Changes to a nanobody designed against acyl carrier protein

The target is an acyl carrier protein from Bacillales, or possibly one domain of it.

Target sequence: MERLKKIIQDLCFQTQEINENTSLLTDLGFDSLQILRLLVEIENEYKFKISYDSIDYEIFNKYGELEAYVTSKIQS

Starting nanobody, numbered sequentially along the chain: QVQLVESGGGSVQAGGSLRLSCAASGKTSSLDAMGWFRQAPGKEREGVAALSTNGGNTYYADSVKGRFTVSLDNAKNTVYLQMNSLKPEDTALYYCAAGFALVPGGEVYWLWFYWGQGTQVTVSA

Predicted starting complex, target first:
Amino acid sequence: MERLKKIIQDLCFQTQEINENTSLLTDLGFDSLQILRLLVEIENEYKFKISYDSIDYEIFNKYGELEAYVTSKIQS
Amino acid sequence: QVQLVESGGGSVQAGGSLRLSCAASGKTSSLDAMGWFRQAPGKEREGVAALSTNGGNTYYADSVKGRFTVSLDNAKNTVYLQMNSLKPEDTALYYCAAGFALVPGGEVYWLWFYWGQGTQVTVSA
């Protein structure tokens, strides 16, 4: 999970603390290019494919939801 | 937070026109897609039209192609839906939505984060 936070911090060039309520959209200011890069980096790091047509937008609004999503994919 | 406020709905006879507006306010700077959905009573909500704010991508449902036009005023953070040649089948509650247009391999995936309350459009025979 610290690797996921590091990926996020590198993409937004910020080192601020990420907690379960951090919004990538409004707190970190991610745009669509950064969201795409994030998804690609997650696929590469955790070795699973992301289905873009089934993404719950909440994973970008609350970090805890993103972490839960990634965890569910690597455990299945 | 982003708030979306629709306006321009109303009643019109078949063959008529209406123009819907949706003003976005709040932290909109990272969003790059706006669009329109509609829901008729007893039916599922369906996508009507969408565009990316960079102007590269548009979407229209087959049922509205050639009759509806989506456009954007970036300076006002406002999306419009020009509806021409209206039919009774276009009667619905029309919602504005905002989010991202993701293009990972040439296909557009629309992600909708924010929704308005809707504006009613009623088309009489």

All structures and binding outcomes described here are computed predictions, not measurements.

(1) As a result of Ser29→Pro in CDR1 and Pro104→Arg in CDR3, predicted affinity increases. Arg104 keeps the proline's packing against target Leu36 and Tyr52, and adds a salt bridge to target Glu43 and a hydrogen bond to Tyr52. Binder position 29 makes no steady contact either way. The new charge pair is a plausible source of the gain, although neither change is tested alone. This candidate becomes the baseline.

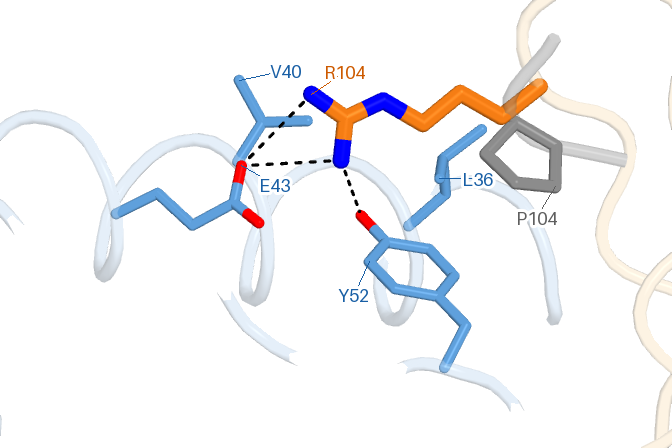
Pro104→Arg with target Leu36, Val40, Glu43 and Tyr52; close-ups show the old side chain in gray, the new in orange and target residues in blue. Only one of the repeated predictions is pictured each time, with dashes for its possible hydrogen bonds; the text counts only contacts that most of the models share.

(2) Summary for Arg104→His, Leu111→Met, Phe113→Met and Tyr114→Ile, all in CDR3: a predicted setback. The shorter, mostly neutral His104 still rests on target Leu36 and Tyr52 but forms neither the salt bridge nor the hydrogen bond. Met111 gains packing on target Tyr57 and Phe60, Met113 loses Phe60, and Ile114 has no lasting contact. The missing polar interactions may contribute, and the baseline stands.

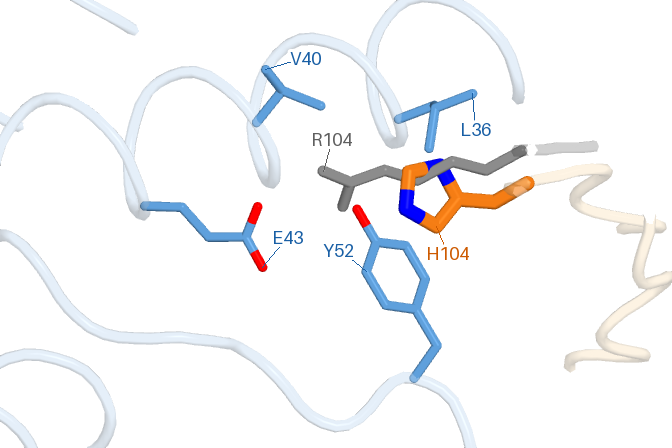
Arg104→His with target Leu36, Val40, Glu43 and Tyr52.

(3) The binder with Leu102→Phe in CDR3 should bind the target less avidly than the baseline. Leu102 lies against target Ser32, Ile35 and Tyr52, whereas the phenylalanine candidate cannot be placed with confidence. A rigid aromatic ring may be too bulky for this largely hydrophobic site. Leucine is retained.

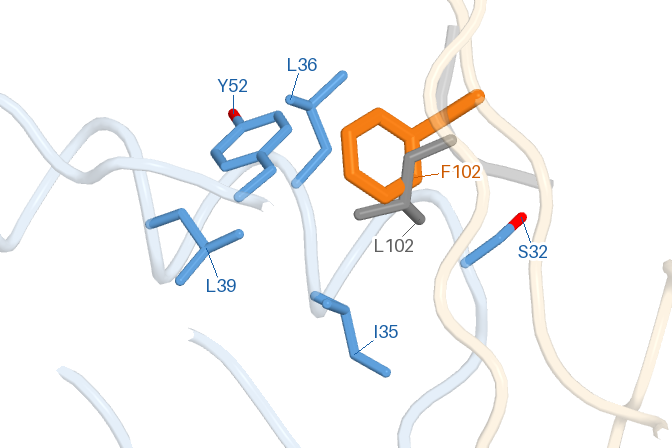
Leu102→Phe with target Ser32, Ile35, Leu36, Leu39 and Tyr52.

(4) Carrying Phe100→Ile in CDR3, the binder is predicted to bind worse than the baseline. Phe100 spans target Leu25, Asp31, Ser32 and Ile35, but isoleucine reaches only Ser32 and Ile35. The side chain, smaller and branched next to the backbone (β-branched), appears to cover this surface less well. The change is discarded.

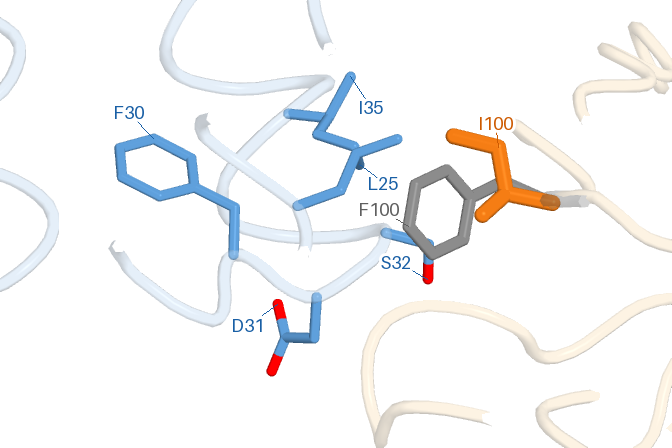
Phe100→Ile with target Leu25, Phe30, Asp31, Ser32 and Ile35.

(5) Per the model, combining Ser30→Asn, Leu102→Phe, Arg104→Asp and Tyr109→Leu probably lowers affinity greatly. No reliable pose emerges. In the baseline, binder Ser30 hydrogen-bonds to the backbone of target Gly29 and Phe30, and Tyr109 leans on target Tyr52. Phe102 is already unfavorable alone, and Asp104 would put a negative charge where arginine pairs with target Glu43. No change is kept.

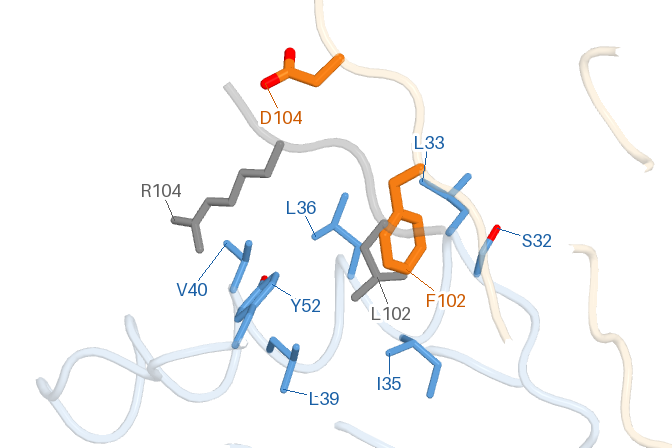
Leu102→Phe and Arg104→Asp with target Ser32, Leu33, Ile35, Leu36, Leu39, Val40 and Tyr52.

(6) As a result of Leu102→Ile, computed affinity increases. Isoleucine preserves the contacts with target Ser32, Ile35 and Tyr52 and also meets Leu36. Elsewhere, binder Phe113 picks up target Asp56, and Arg104 comes near the like-charged target Lys49. Because the two isomers are the same size, the gain probably reflects a closer match in shape. This candidate is the new baseline.

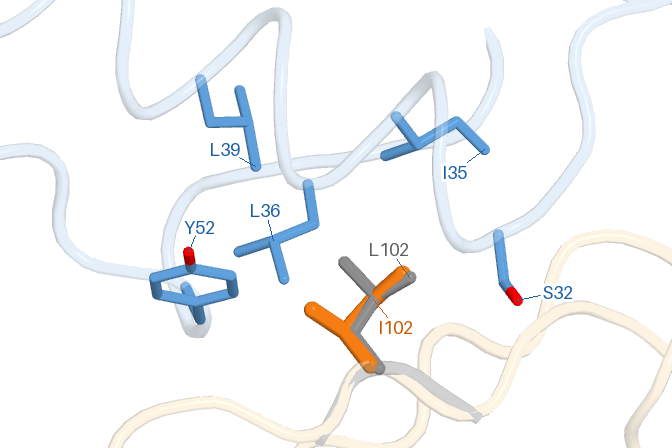
Leu102→Ile with target Ser32, Ile35, Leu36, Leu39 and Tyr52.

(7) Summary for Ser30→Gly, Phe100→Leu, Leu111→Pro and Tyr114→Gln: a large predicted improvement. Leu100 holds target Asp31, Ser32 and Ile35 but gives up Leu25. Pro111 settles on target Tyr57, which binder residue 114 no longer contacts. Gly30 only grazes target residues 29 to 32, while binder Thr28 gains target Thr26 and binder Asp32 gains a hydrogen bond to the backbone of target Ser32, despite nearing target Asp31. Removing the serine side chain may let CDR1 sit closer, and proline may stiffen CDR3, but credit cannot be divided. All four changes enter the baseline.

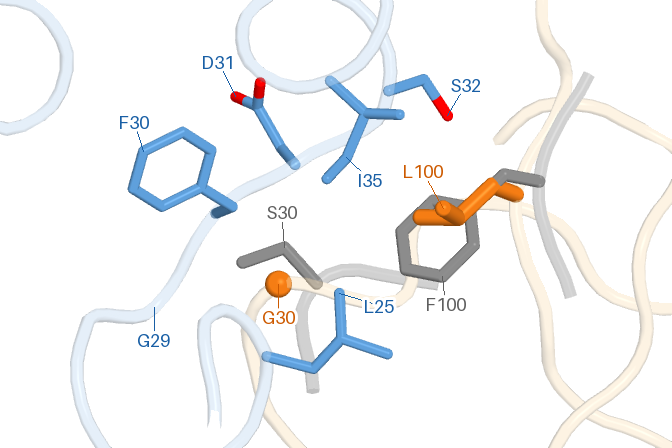
Phe100→Leu and Ser30→Gly with target Leu25, Gly29, Phe30, Asp31, Ser32 and Ile35.

(8) The binder with Thr28→Lys, Gly30→Leu, Asp32→Val and Pro111→Arg should bind far less avidly than the baseline. Its position on the target is uncertain, so explanations rest on the old contacts. Valine cannot reproduce the side-chain hydrogen bonding of binder Asp32 to target Ser32, and Leu30 adds bulk beside the target's loop. The residues resting on target Thr26 and Tyr57 are replaced too. The baseline is unchanged.

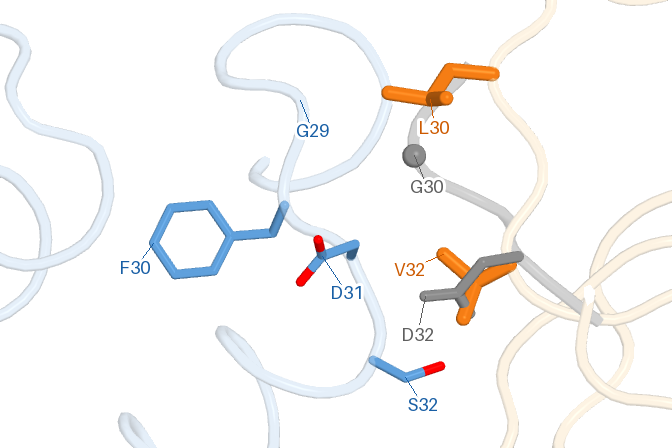
Gly30→Leu and Asp32→Val, laid onto the baseline pose, with target Gly29, Phe30, Asp31 and Ser32.

(9) Carrying Leu100→Ile, the binder is expected to bind much worse than the baseline. As in candidate 4, Ile100 touches target Ser32 and Ile35 but misses Asp31. The pose shifts, separating binder Ile102 from target Leu36 and binder Phe113 from target Glu58. The β-branching that suits position 102 seems to fit poorly here. Leu100 stays.

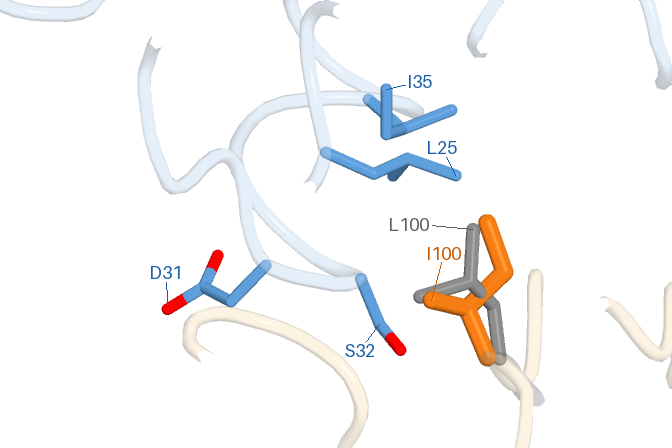
Leu100→Ile with target Leu25, Asp31, Ser32 and Ile35.

(10) Per the model, the set Gly30→Ser, Asp32→His, Ala101→Val and Pro111→Leu probably lowers affinity sharply. No dependable complex is obtained. Binder Asp32 and the backbone of Ala101 both hydrogen-bond to target Ser32 in the baseline, and larger side chains could disturb that arrangement. The other changes undo part of candidate 7. The cause is not isolated, and the set is dropped.

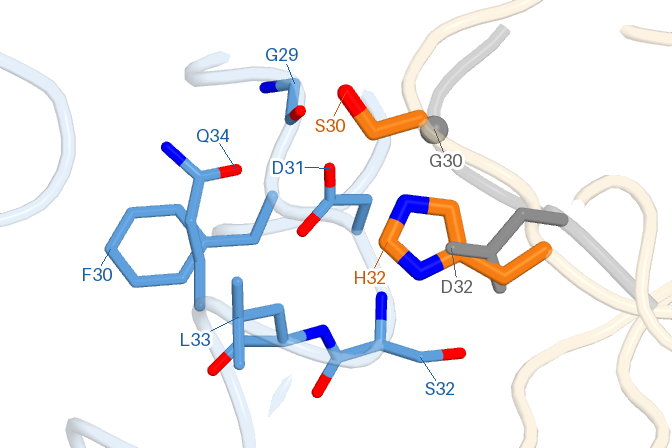
Asp32→His and Gly30→Ser, laid onto the baseline pose, with target Gly29, Phe30, Asp31, Ser32, Leu33 and Gln34.

(11) As a result of Phe113→Leu, predicted affinity decreases substantially. Phe113 bridges target Leu25, Tyr57 and Glu58, whereas leucine keeps only Tyr57 and Glu58. Binder Leu100 also loses target Asp31, although Ile102 regains target Ser32. The broad ring probably covers this patch in a way that leucine cannot, and it is retained.

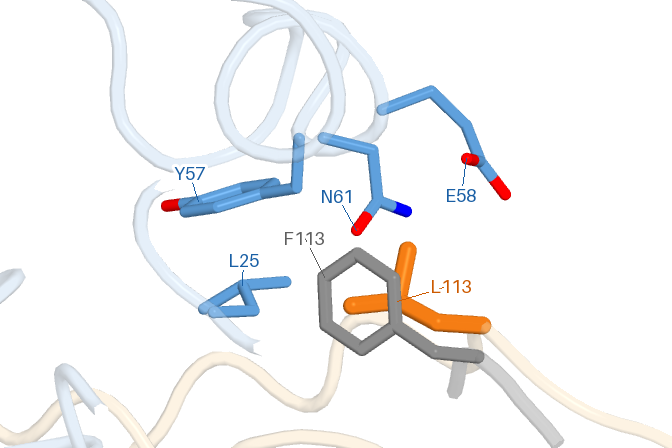
Phe113→Leu with target Leu25, Tyr57, Glu58 and Asn61.

(12) Summary for Ile102→Tyr: a major predicted setback. Ile102 nestles among target Ile35, Leu36, Tyr52 and Tyr57, but tyrosine finds no stable contact. The binder shifts, and its Thr28 and Asp32 lose their packing on target Thr26 and Ser32, respectively. Together with candidate 3, this suggests that the site lacks room for an aromatic ring. Ile102 remains.

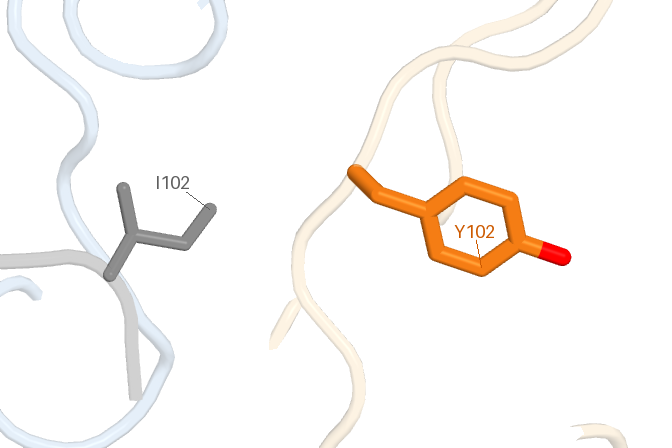
Ile102→Tyr, with the baseline binder laid onto the new pose and no target residue close enough to be drawn.

(13) The binder with Leu100→Val should bind much less avidly than the baseline. It adopts a different pose, in which packing on target Asp31, Ser32 and Ile35 gives way to a hydrogen bond from the Val100 backbone to Ser32. Valine is β-branched like isoleucine and smaller still, supporting the inference that this position needs reach without an early branch. The baseline stands.

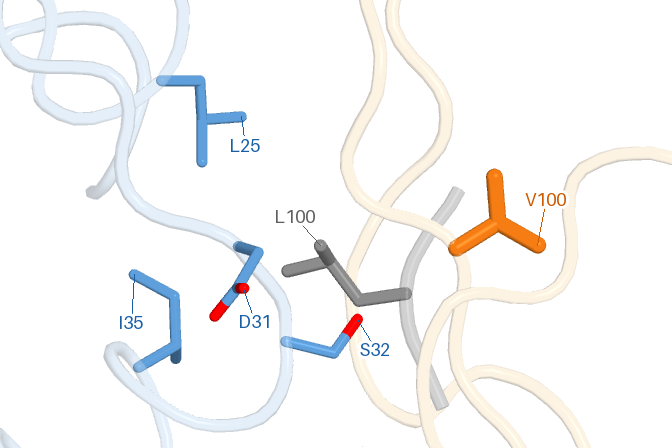
Leu100→Val with target Leu25, Asp31, Ser32 and Ile35.

(14) Carrying Gly30→Asn, Arg104→Ser, Tyr109→Leu and Pro111→Leu, the binder is predicted to bind far worse than the baseline. Asn30 gains contacts with target Gly29 and Asp31 and a hydrogen bond to the Phe30 backbone. However, Ser104 loses the salt bridge to target Glu43 and only brushes Leu36 and Tyr52. Leu109 trades target Asp53 for Ile55, Leu111 trades Tyr57 for Phe60, and the pose moves. The new contacts apparently do not offset the losses, and nothing is carried forward.

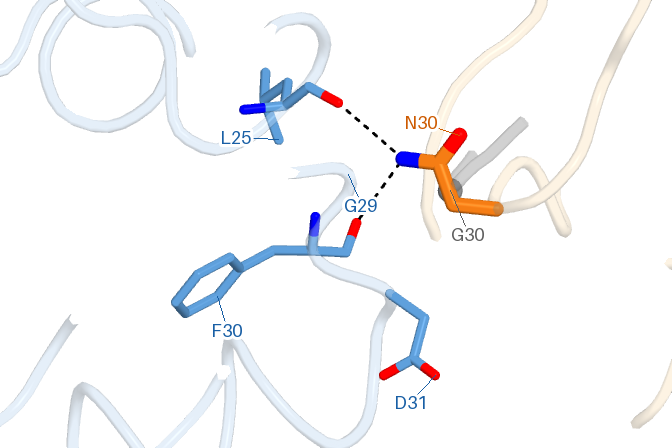
Gly30→Asn with target Leu25, Gly29, Phe30 and Asp31.

(15) Per the model, making Val103→Ile, Arg104→Gly, Pro111→Glu and Trp112→Phe together probably lowers affinity severely. The pose is unresolved. Binder Val103 and Trp112 lie at the fringe of the baseline interface, near target Leu36 and Glu58. Gly104 removes the side chain that pairs with target Glu43, and Glu111 brings negative charge toward an acidic region around target Tyr57. Either could be costly, and the baseline is kept.

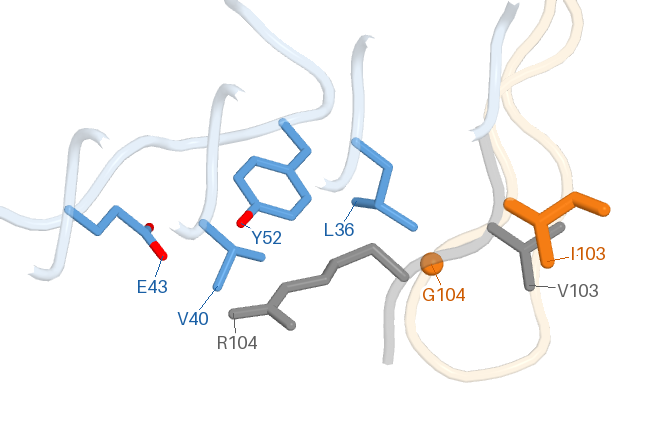
Arg104→Gly and Val103→Ile with target Leu36, Val40, Glu43 and Tyr52.

(16) As a result of Leu31→Met in CDR1, modelled affinity decreases. The longer methionine sits against target Leu25, which binder Leu31 only skims, while binder Thr28 loses target Thr26. This exchange of contacts does not clearly explain the decline. Leu31 is retained.

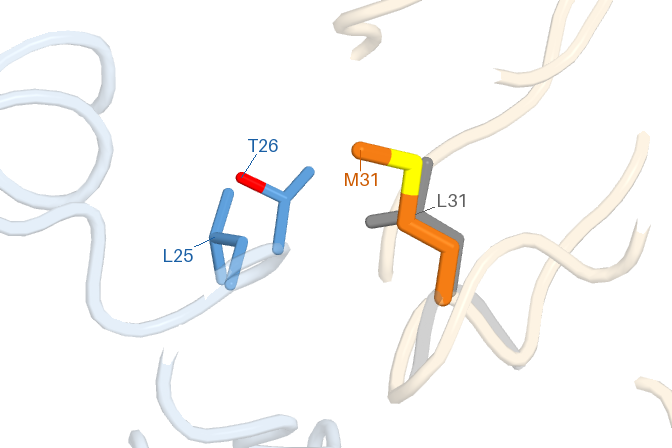
Leu31→Met with target Leu25 and Thr26.

(17) Summary for Arg104→Leu and Tyr109→Arg: a large predicted setback. Leu104 contacts target Tyr52 and Asp53 but loses Leu36 and the Glu43 salt bridge. Arg109 hardly reaches target Asp53 and gives up the tyrosine's packing on Tyr52. Binder Leu100 also leaves target Ser32 and Ile35 for Leu25. A positive charge at position 109 thus seems no substitute for one at 104, although the two effects cannot be separated. Neither change is adopted.

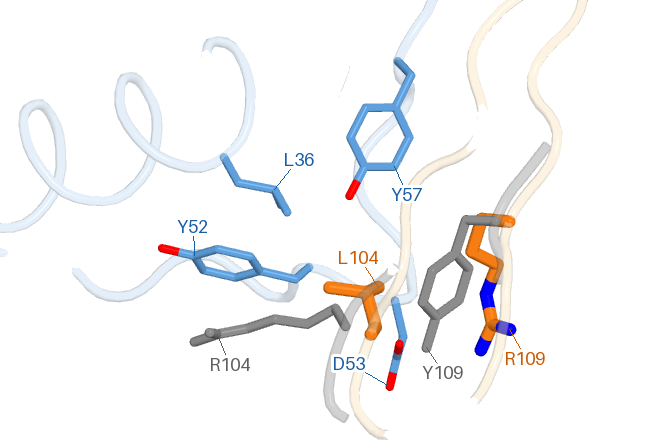
Arg104→Leu and Tyr109→Arg, with the baseline binder laid onto the new pose, beside target Leu36, Tyr52, Asp53 and Tyr57.

Candidate 7 is the best overall, with a confidently modelled interface and much stronger predicted binding than the starting nanobody. It carries Ser29→Pro, Ser30→Gly, Phe100→Leu, Leu102→Ile, Pro104→Arg, Leu111→Pro and Tyr114→Gln.

Final sequence: QVQLVESGGGSVQAGGSLRLSCAASGKTPGLDAMGWFRQAPGKEREGVAALSTNGGNTYYADSVKGRFTVSLDNAKNTVYLQMNSLKPEDTALYYCAAGLAIVRGGEVYWPWFQWGQGTQVTVSA

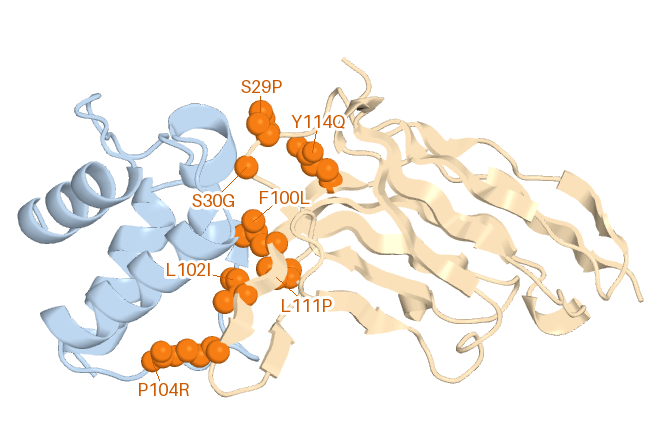
The whole final complex, with the target in pale blue, the binder in pale orange and side chains that differ from the start as orange spheres.

Against this target, the predictions favor closely fitted hydrophobic side chains in CDR3, flanked by specific polar interactions. Single changes give the clearest evidence. Binder position 100, over target Asp31, Ser32 and Ile35, takes leucine or phenylalanine better than isoleucine, and valine also fares poorly. Position 102, among target Ile35, Leu36, Tyr52 and Tyr57, prefers isoleucine to leucine and disfavors aromatic rings. Position 113 favors phenylalanine over leucine across target Leu25, Tyr57 and Glu58.

With less certainty, because these residues change only in groups, the predictions favor a long, positive Arg104 pairing with target Glu43, Tyr109 against target Tyr52 and Asp53, and Pro111 against target Tyr57. They also favor a compact Gly30 near binder Asp32 and Ala101, which hydrogen-bond to target Ser32. They argue against bulk around that serine, β-branching at position 100, rings at 102 and loss of the positive charge at 104.